# Redesigning a minibinder against a Flavobacterium S9 family peptidase

The target was an S9 family peptidase from Flavobacterium, possibly a single domain of it.

Target sequence: MKKLTFLLFFVFAAATAQKADRTNFGSLQNIKASDYAVTFTSNFSKTGGSNEPFKMVFINTITGKTNEVVLAEKTNIRKVHTDIEANFLGSKFVVVECYSEVEKRLPKASGFVSKLYLISLNDFKVTPISTEDFSLKNWQINTKTNKIVFIEQENGMKDLSGEVQKIMVFDLDNGTKREVFSNN

Starting binder: KTLTVTIKEISDDRVKVELKYEDDEYKDAMIMEIPKSAVDEDFLELLEDMLKEFQNDDFDFDSFIKFQRKFINYLFVLKGVDAEIEFRNI

Predicted starting complex, target first:
């Protein structure tokens, strides 16, 4: 009786630990004109989602050293843009499109917004490009002018006039952004 | 409270899946434009899990957001599909 009970406990413990501890790597990409490749990790299972934040892993292909980057909490990576022929503050970088859960919910707001982040390969610092409380609609990078132009929409309506949208420009030379146009 | 799932073919190889949630406080929809091949057995199992959980009295907007996160992870992490997602307050 004691030996049988002990054996069953080992089997359950091992099975549970194995399922909970595994991680998966997402798509591996070289970052153009740099020493780095990047992937991301998740413990997402086939039948369920993960509640843990995505962790990006930058790999220096010369040294083998890694740098782990966590975006904002409750943020899911959609795409990492690794072929950018521009510099942010003089350094190479990636742009990350993601979906983030909304912390503050305006009336009739969606639970998720689209966001744009920049990660510098100099220091792996995360810089938000899109605006808090707005959802990214689209974006383009202009490598000739070293700018990112994007359109974003307020998440929710404060009144019956509809959602506020604005056209923004992010300056890659100094890390500032400004509104160029609004339908407000 | 209501939860509506709509699947519509939009071309030979793509479908649009709309998940729409509404209660007294919130309205939200997640609209996924995805390849037909992405609507596989595992995708449908995830939909079924959401619909089963919706039958519980305590399913709320946070529950809906949890499933939206699961669909995002399924599409982009596990499948790596060419998908577009729109979030709308209807």
């Amino acid at each position: 009786m004691k030996k049988l009970t002990f054996l069953l406990f080992f089997v359950f413990a091992a099975a549970t630990a194995q399922k909970a501890d595994r991680t998966n790597f997402g798509s591996l990409q070289n970052i153009k004109a740099s020493d780095y490749a990047v992937t991301f990790t998740s413990n997402f299972s086939k039948t369920g989602g993960s509640n843990e934040p995505f962790k990006m892993v930058f790999i220096n292909t010369i040294t083998g050293k890694t740098n782990e980057v966590v975006l904002a909490e409750k943020t899911n990576i959609r795409k990492v843009h690794t072929d950018i022929e521009a510099n942010f503050l003089g350094s190479k970088f990636v742009v990350v499109e993601c979906y983030s859960e909304v912390e503050k919910r305006l009336p009739k707001a969606s639970g998720f917004v689209s966001k744009l982040y920049l990660i510098s390969l100099n220091d792996f610092k995360v810089t938000p490009i899109s605006t808090e409380d707005f959802s990214l609609k689209n974006w383009q990078i202009n490598t000739k002018t070293n700018k990112i132009v994007f359109i974003e929409q307020e998440n929710g309506m404060k009144d019956l006039s509809g959602e506020v949208q604005k056209i923004m420009v992010f300056d890659l030379d100094n890390g500032t952004k400004r509104e160029v146009f609004s339908n407000n | 409270k209501t939860l509506t799932v709509t699947i519509k073919e939009i071309s030979d190889d793509r479908v649009k899946v709309e998940l729409k949630y509404e209660d007294d406080e919130y309205k939200d929809a997640m609209i996924m434009e995805i390849p037909k091949s992405a609507v596989d057995e595992d995708f449908l199992e995830l939909l079924e899990d959401m619909l089963k959980e919706f039958q519980n009295d305590d399913f709320d907007f946070d529950s809906f957001i949890k499933f939206q996160r699961k669909f995002i992870n399924y599409l982009f992490v596990l499948k790596g599909v060419d998908a577009e997602i729109e979030f709308r307050n209807i």

Nothing here was measured; every structure and outcome is a computed prediction.

## Helix 2 and its neighbours

Round 1 tried F61W/R69K/F87Y/N89D. Binder F61 lay against target R105 and G111, R69 formed a salt bridge with target E101, F87 covered target Y99 and F112, and N89 hydrogen-bonded to the target's K108 backbone. When introduced into this binder, the set was predicted to impair binding, so the start remained the working design. The variant could not be placed reliably, leaving no contacts to explain why.

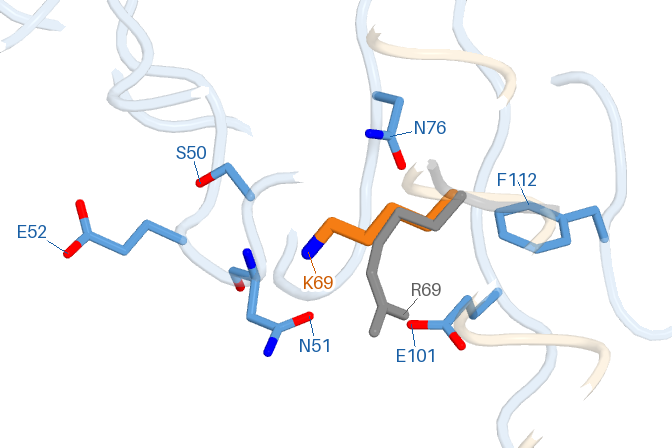
R69K overlaid on the earlier pose near target E52, N76 and E101, with the old side chain gray, the new one orange and target residues blue. Each close-up shows one of several predicted models, with close polar atoms joined by dashes; some don't hold up in repeat predictions, and the text doesn't count them.

Round 2 made D49N in helix 1, where the aspartate had no lasting target contact. Of the working design and the variant, neither was the better predicted binder, and the replacement was dropped. N49 hydrogen-bonded to the target's K46 backbone, apparently to little benefit.

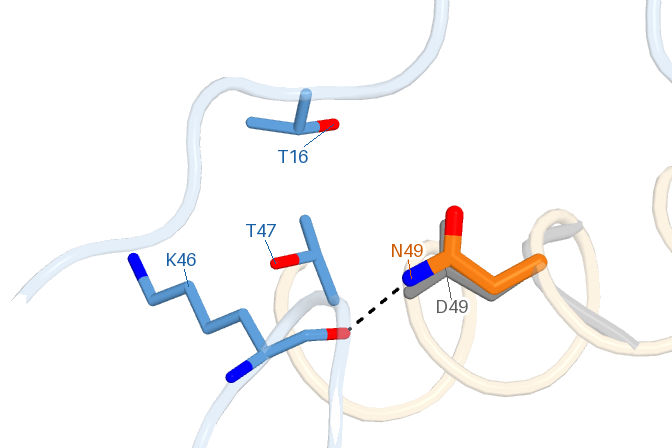
D49N near target K46 and T47, with the old binder overlaid on the new pose.

Round 3 tested I72M/V77T in helix 2. I72 touched target N76, Y99 and F112, and V77 touched target F40 and F54. Per the model, the pair probably boosted affinity, and both were kept. M72 retained the same partners, while T77 stayed against target F40 and made a backbone-to-backbone hydrogen bond with target S27. Binder D82 also gained salt bridges to target R78 and K79. The binder may have seated better overall, but neither replacement can be credited alone.

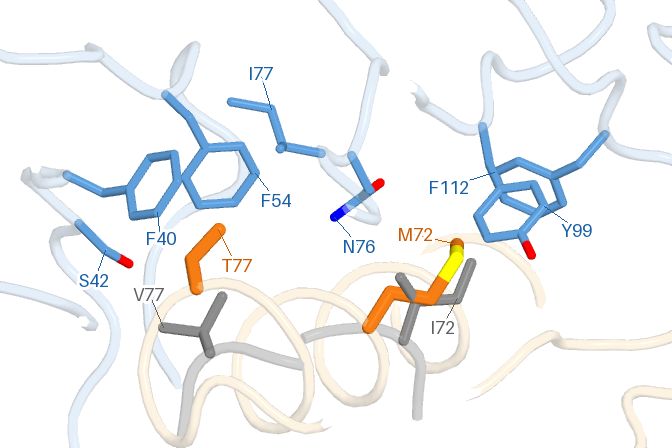
I72M/V77T among target F40, F54, N76, Y99 and F112.

Round 4 combined D49N/Q68N. D49 now grazed target K46 and T47, and Q68, in helix 2, rested on target F112. Carrying both, the modelled complex appeared more stable, and this became the working design. N49 again bonded to the target's K46 backbone, N68 stayed on target F112, and binder K70 gained a bond to the target's S45 backbone. The earlier tie for D49N points toward N68 or the combination, although the background had changed.

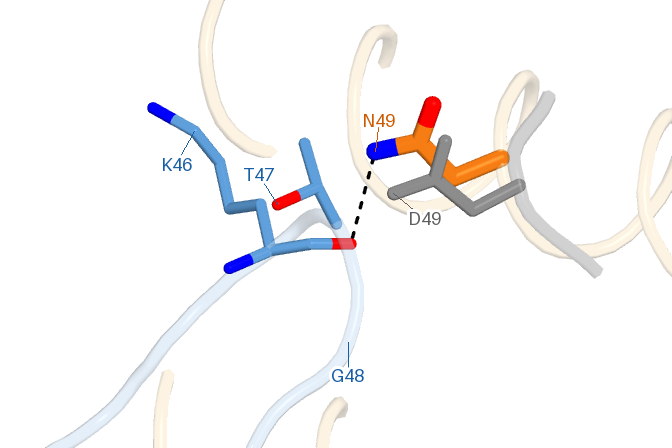
D49N beside target K46, T47 and G48.

Round 5 made F61Y in helix 2, where the phenylalanine no longer held a steady contact. By prediction, it probably improved binding, and it was carried forward. Y61 only brushed target R105 and G111. A hydroxyl might suit that polar edge, but the contacts did not explain the gain.

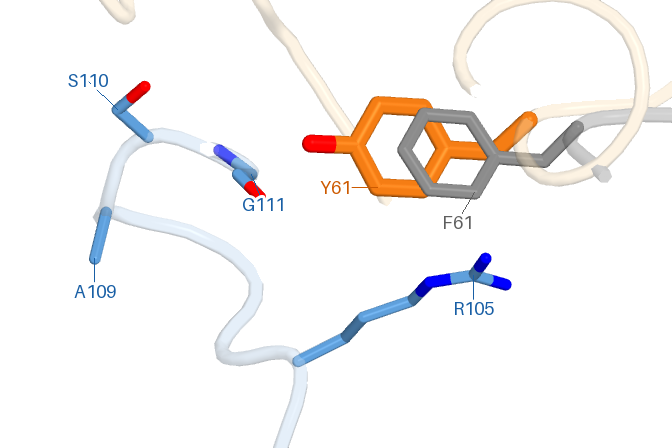
F61Y near target R105, S110 and G111.

## Around target E101, Y99 and R78

Round 6 tried I65E/D82A. I65, in helix 2, sat against target E101 and F112, while loop residue D82 paired with target R78 and K79. Once introduced, these replacements impaired predicted binding and were discarded. E65 put a negative charge beside target E101, and A82 lost both salt bridges. Either electrostatic change could account for the result.

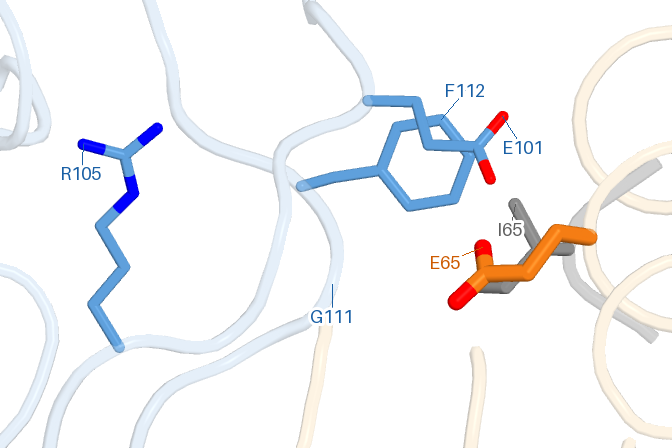
I65E beside target E101, R105 and F112.

Round 7 put D62R/R69N/F76I/L78F into helix 2. D62 had no steady partner, R69 touched target K74, N76 and F112, F76 touched target I77, R78 and Y99, and L78 touched target F44. Of the two designs, the working design was by far the better predicted binder, and it stayed. The variant's pose shifted, and I76 hardly reached the target. N69 hydrogen-bonded to target N76 and E101, and F78 added target N24, but binder T77 lost its backbone bond. Removing the ring at 76 is one plausible cause among several.

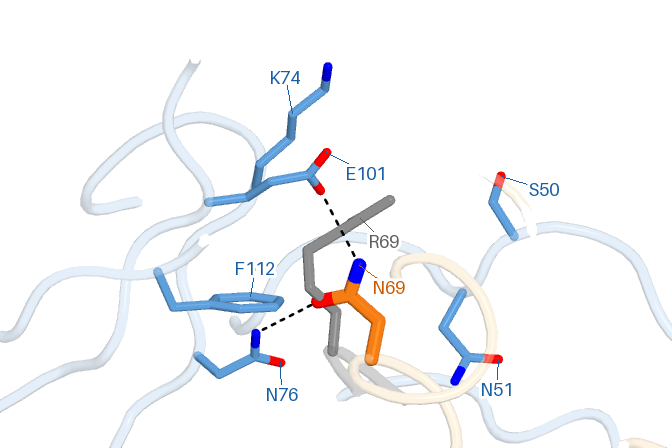
R69N near target K74, N76, E101 and F112.

Round 8 tested D28Y/F76M. D28, in strand 3, skimmed target S110 and G111, and F76 lay against target I77, R78 and Y99. With this pair, the computed complex appeared less stable, so neither was kept. Y28 hydrogen-bonded to target S110 and G111, while M76 lost target I77. A flexible methionine may fill that site less well than a flat ring, though Y28 could also have been responsible.

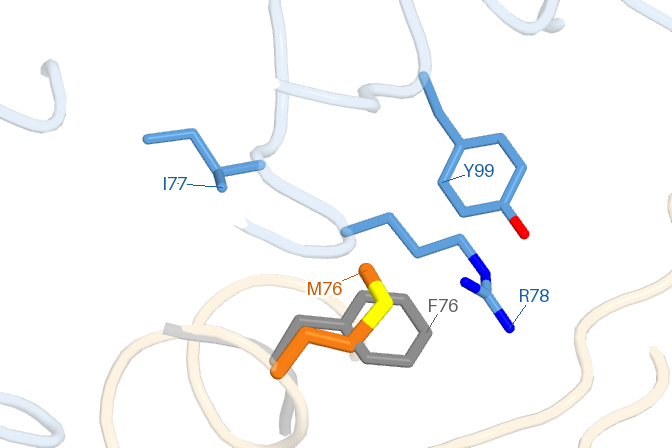
F76M against target I77, R78 and Y99, with the old binder overlaid on the new pose.

Round 9 introduced I65Q/N68Y/A83E/F87Q. Binder I65, N68 and F87 all touched target F112, with I65 also on target E101 and F87 on target Y99. The backbone of A83 bonded to target R78. Carrying this set, the modelled complex appeared far less stable, and the working design stood. No dependable pose emerged, so disrupted packing around target F112 is only a guess.

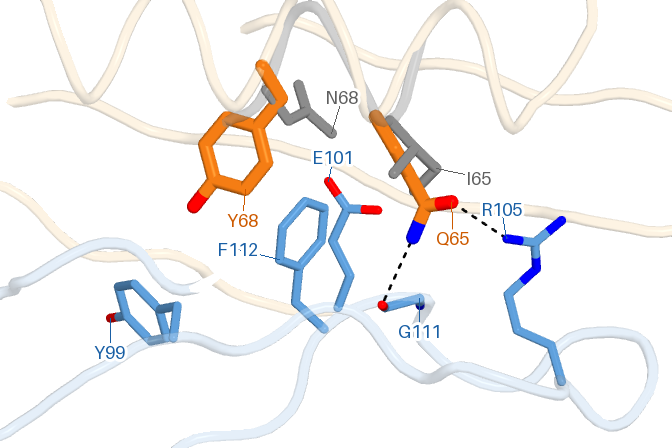
I65Q/N68Y near target Y99, E101 and F112.

Round 10 tried D28K/L46I/Q55E/I65L. D28 skimmed target S110 and G111, and I65 touched target E101 and F112. In helix 1, L46 touched target F44 and K46, while Q55 had no regular contact. The set probably improved binding in the model, and all four joined the working design. K28 hydrogen-bonded to the backbone of target P107 and A109, and L65 added target R105. I46 kept only target F44, and E55 stayed clear. Lysine reaching backbone carbonyls and leucine packing more broadly are both reasonable explanations, but neither was isolated.

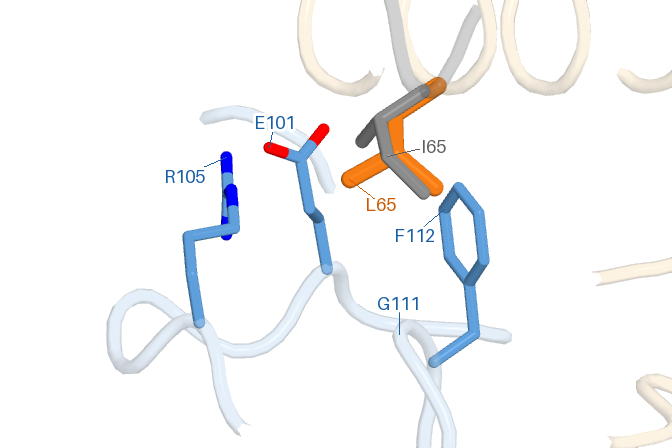
I65L near target E101, R105 and F112, with the old binder overlaid on the new pose.

Round 11 made F54Y/F76Y. Binder F54, in helix 1, had no steady contact, and F76 still sat on target I77, R78 and Y99. When introduced together, the tyrosines were predicted to impair binding and were dropped. Y54 remained unengaged. Y76 hydrogen-bonded to target Q29 and V80 but left target Y99, and binder A83 lost its bond to target R78. The new bonds may not have repaid those losses and the cost of taking a hydroxyl out of water.

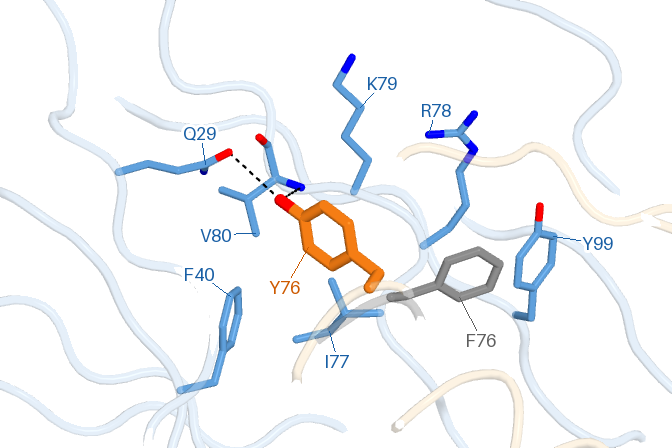
F76Y among target Q29, R78, V80 and Y99.

Round 12 tested R69H. The arginine formed salt bridges with target E52 and E101 and touched target N76, F112 and the like-charged K74. Neither the variant nor the working design emerged as the better predicted binder, so R69 stayed. H69 kept similar packing and hydrogen-bonded to target N76 and E101. Those bonds and reduced repulsion perhaps balanced the lost salt bridges.

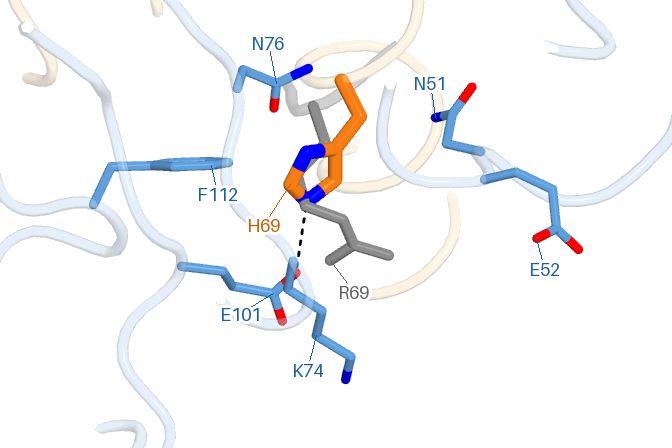
R69H among target E52, K74, N76 and E101.

## The target's aromatic residues and flanking loops

Round 13 tried N49E/N73R/T77S/N89A. N49 grazed target T47, N73 touched target F54, T77 engaged target S27, F40 and F54, and N89 bonded to target K108. Per the model, the set probably lowered affinity sharply, and it was rejected. R73 hydrogen-bonded to target S50, E52 and N76, but S77 held no steady contact, A89 lost the hydrogen bond, and E49 merely brushed target K46. Valine and threonine both reached the target's phenylalanines from position 77, so serine's missing methyl may have contributed.

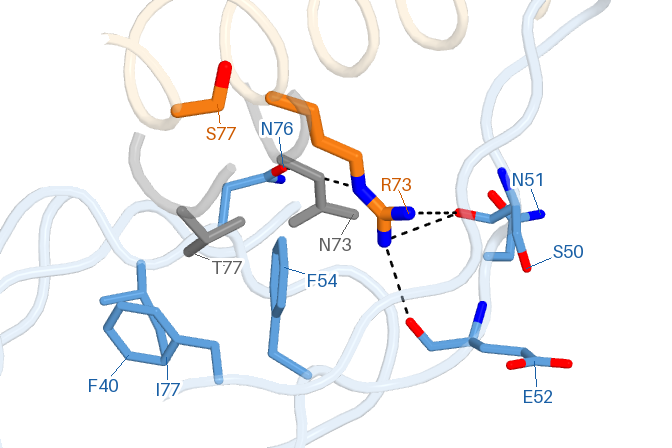
N73R/T77S near target F40, S50, E52 and F54.

Round 14 made K28E/L78D. K28 bonded to the backbone of target P107 and A109, and L78 leaned on target F44. Carrying these replacements, the predicted complex appeared less stable, and they were left behind. The pose moved, E28 formed a salt bridge with target K104, and D78 scarcely touched target S42 and F44. A carboxylate is a poor partner for either carbonyl oxygens or a phenyl ring, so either change could have hurt.

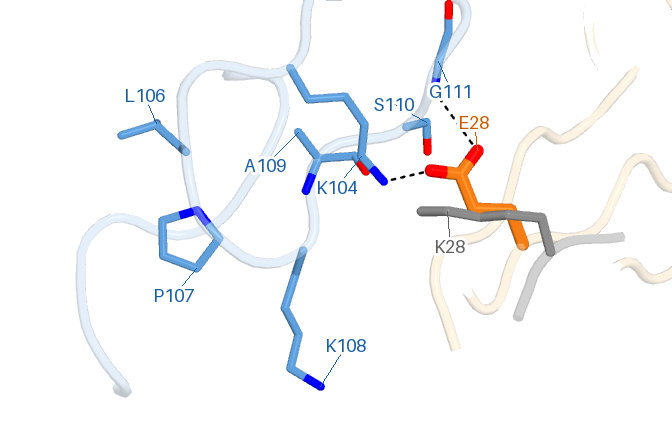
K28E beside target K104, P107, A109 and S110.

Round 15 tested V5A/L65Y. V5, in strand 1, had no lasting target contact, while L65 touched target E101, R105 and F112. The pair probably impaired binding, as computed, and was not kept. A5 stayed off the interface, and Y65 traded target R105 for G111. Tyrosine may be too bulky here, or alanine may have weakened the binder's own fold.

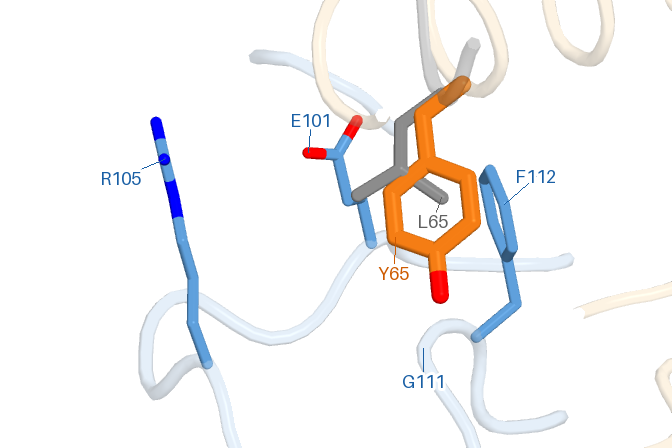
L65Y near target E101, R105, G111 and F112.

## Helix 1, strand 4 and the loop after helix 2

Round 16 made L51F at a helix 1 position with no steady target contact. When introduced, it had essentially no effect on predicted binding, and leucine was retained. The phenylalanine found no lasting partner either, which likely explains the tie.

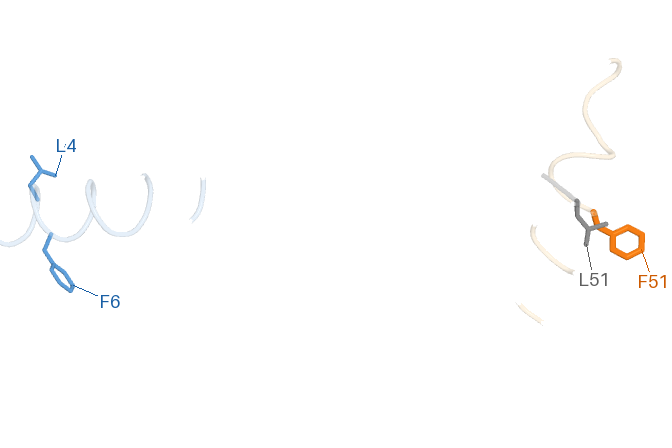
L51F with target L4 and F6.

Round 17 tried E45D, also in helix 1, where the glutamate lay against target K46. Of the two designs, neither was predicted to bind better, so E45 remained. D45 formed a salt bridge with that lysine, but such pairs often add little when water competes for them.

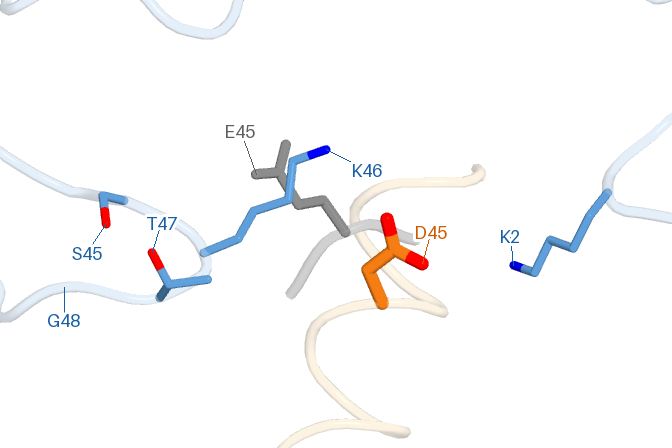
E45D near target S45, K46 and T47.

Round 18 tested D82N/F87S. D82 paired with target R78 and K79, and F87, in strand 4, covered target Y99 and F112. Per the model, the pair probably lowered affinity by a large margin, and it was discarded. N82 had a hydrogen bond to target R78 in place of the salt bridges, and S87 made only a backbone bond to target S110. Lost charge pairing and lost aromatic packing are both credible causes.

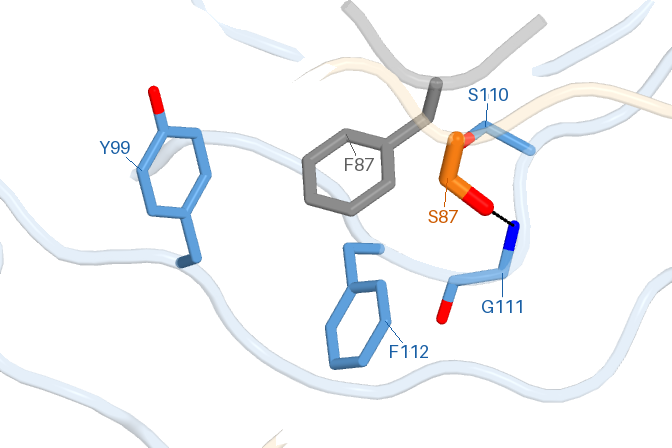
F87S near target Y99, S110 and F112.

## What the predictions favor

The best design came from round 10 and was predicted to bind far better than the start, with a confidently modelled interface. It carried D28K/L46I/D49N/Q55E/F61Y/I65L/Q68N/I72M/V77T.

Final binder: KTLTVTIKEISDDRVKVELKYEDDEYKKAMIMEIPKSAVDEDFLEILENMLKEFENDDFDYDSFLKFNRKFMNYLFTLKGVDAEIEFRNI

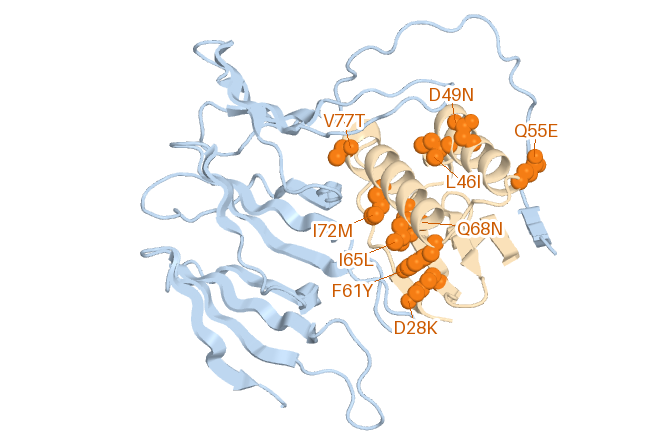
The whole final complex, with the target pale blue, the binder pale orange and side chains that differ from the start as orange spheres.

The predictions favor a nonpolar cover over target Y99 and F112, built from binder L65, M72, F76 and F87, with asparagine at 68 beside it. Toward target F40, F54 and F44, they favor a small branched residue such as threonine at binder position 77 and leucine at 78. Around the rim, they favor aspartate at 82 facing target R78 and K79, hydrogen-bond donors such as K28 and N89 facing the backbone of target P107 to A109, and tyrosine at 61, the only replacement that helped on its own. Binder position 69 accepted arginine or histidine, and 45 and 51 tolerated conservative changes.

Designs fared worse in the predictions when they put an acid beside target E101 or F44, removed the charge at binder position 82, shrank 77, or replaced the phenylalanine at 76 or 87. Each of those changes came with others, so they are risks to avoid rather than isolated causes. New hydrogen bonds repeatedly failed to rescue variants that gave up packing, so the predictions favor preserving that packing first.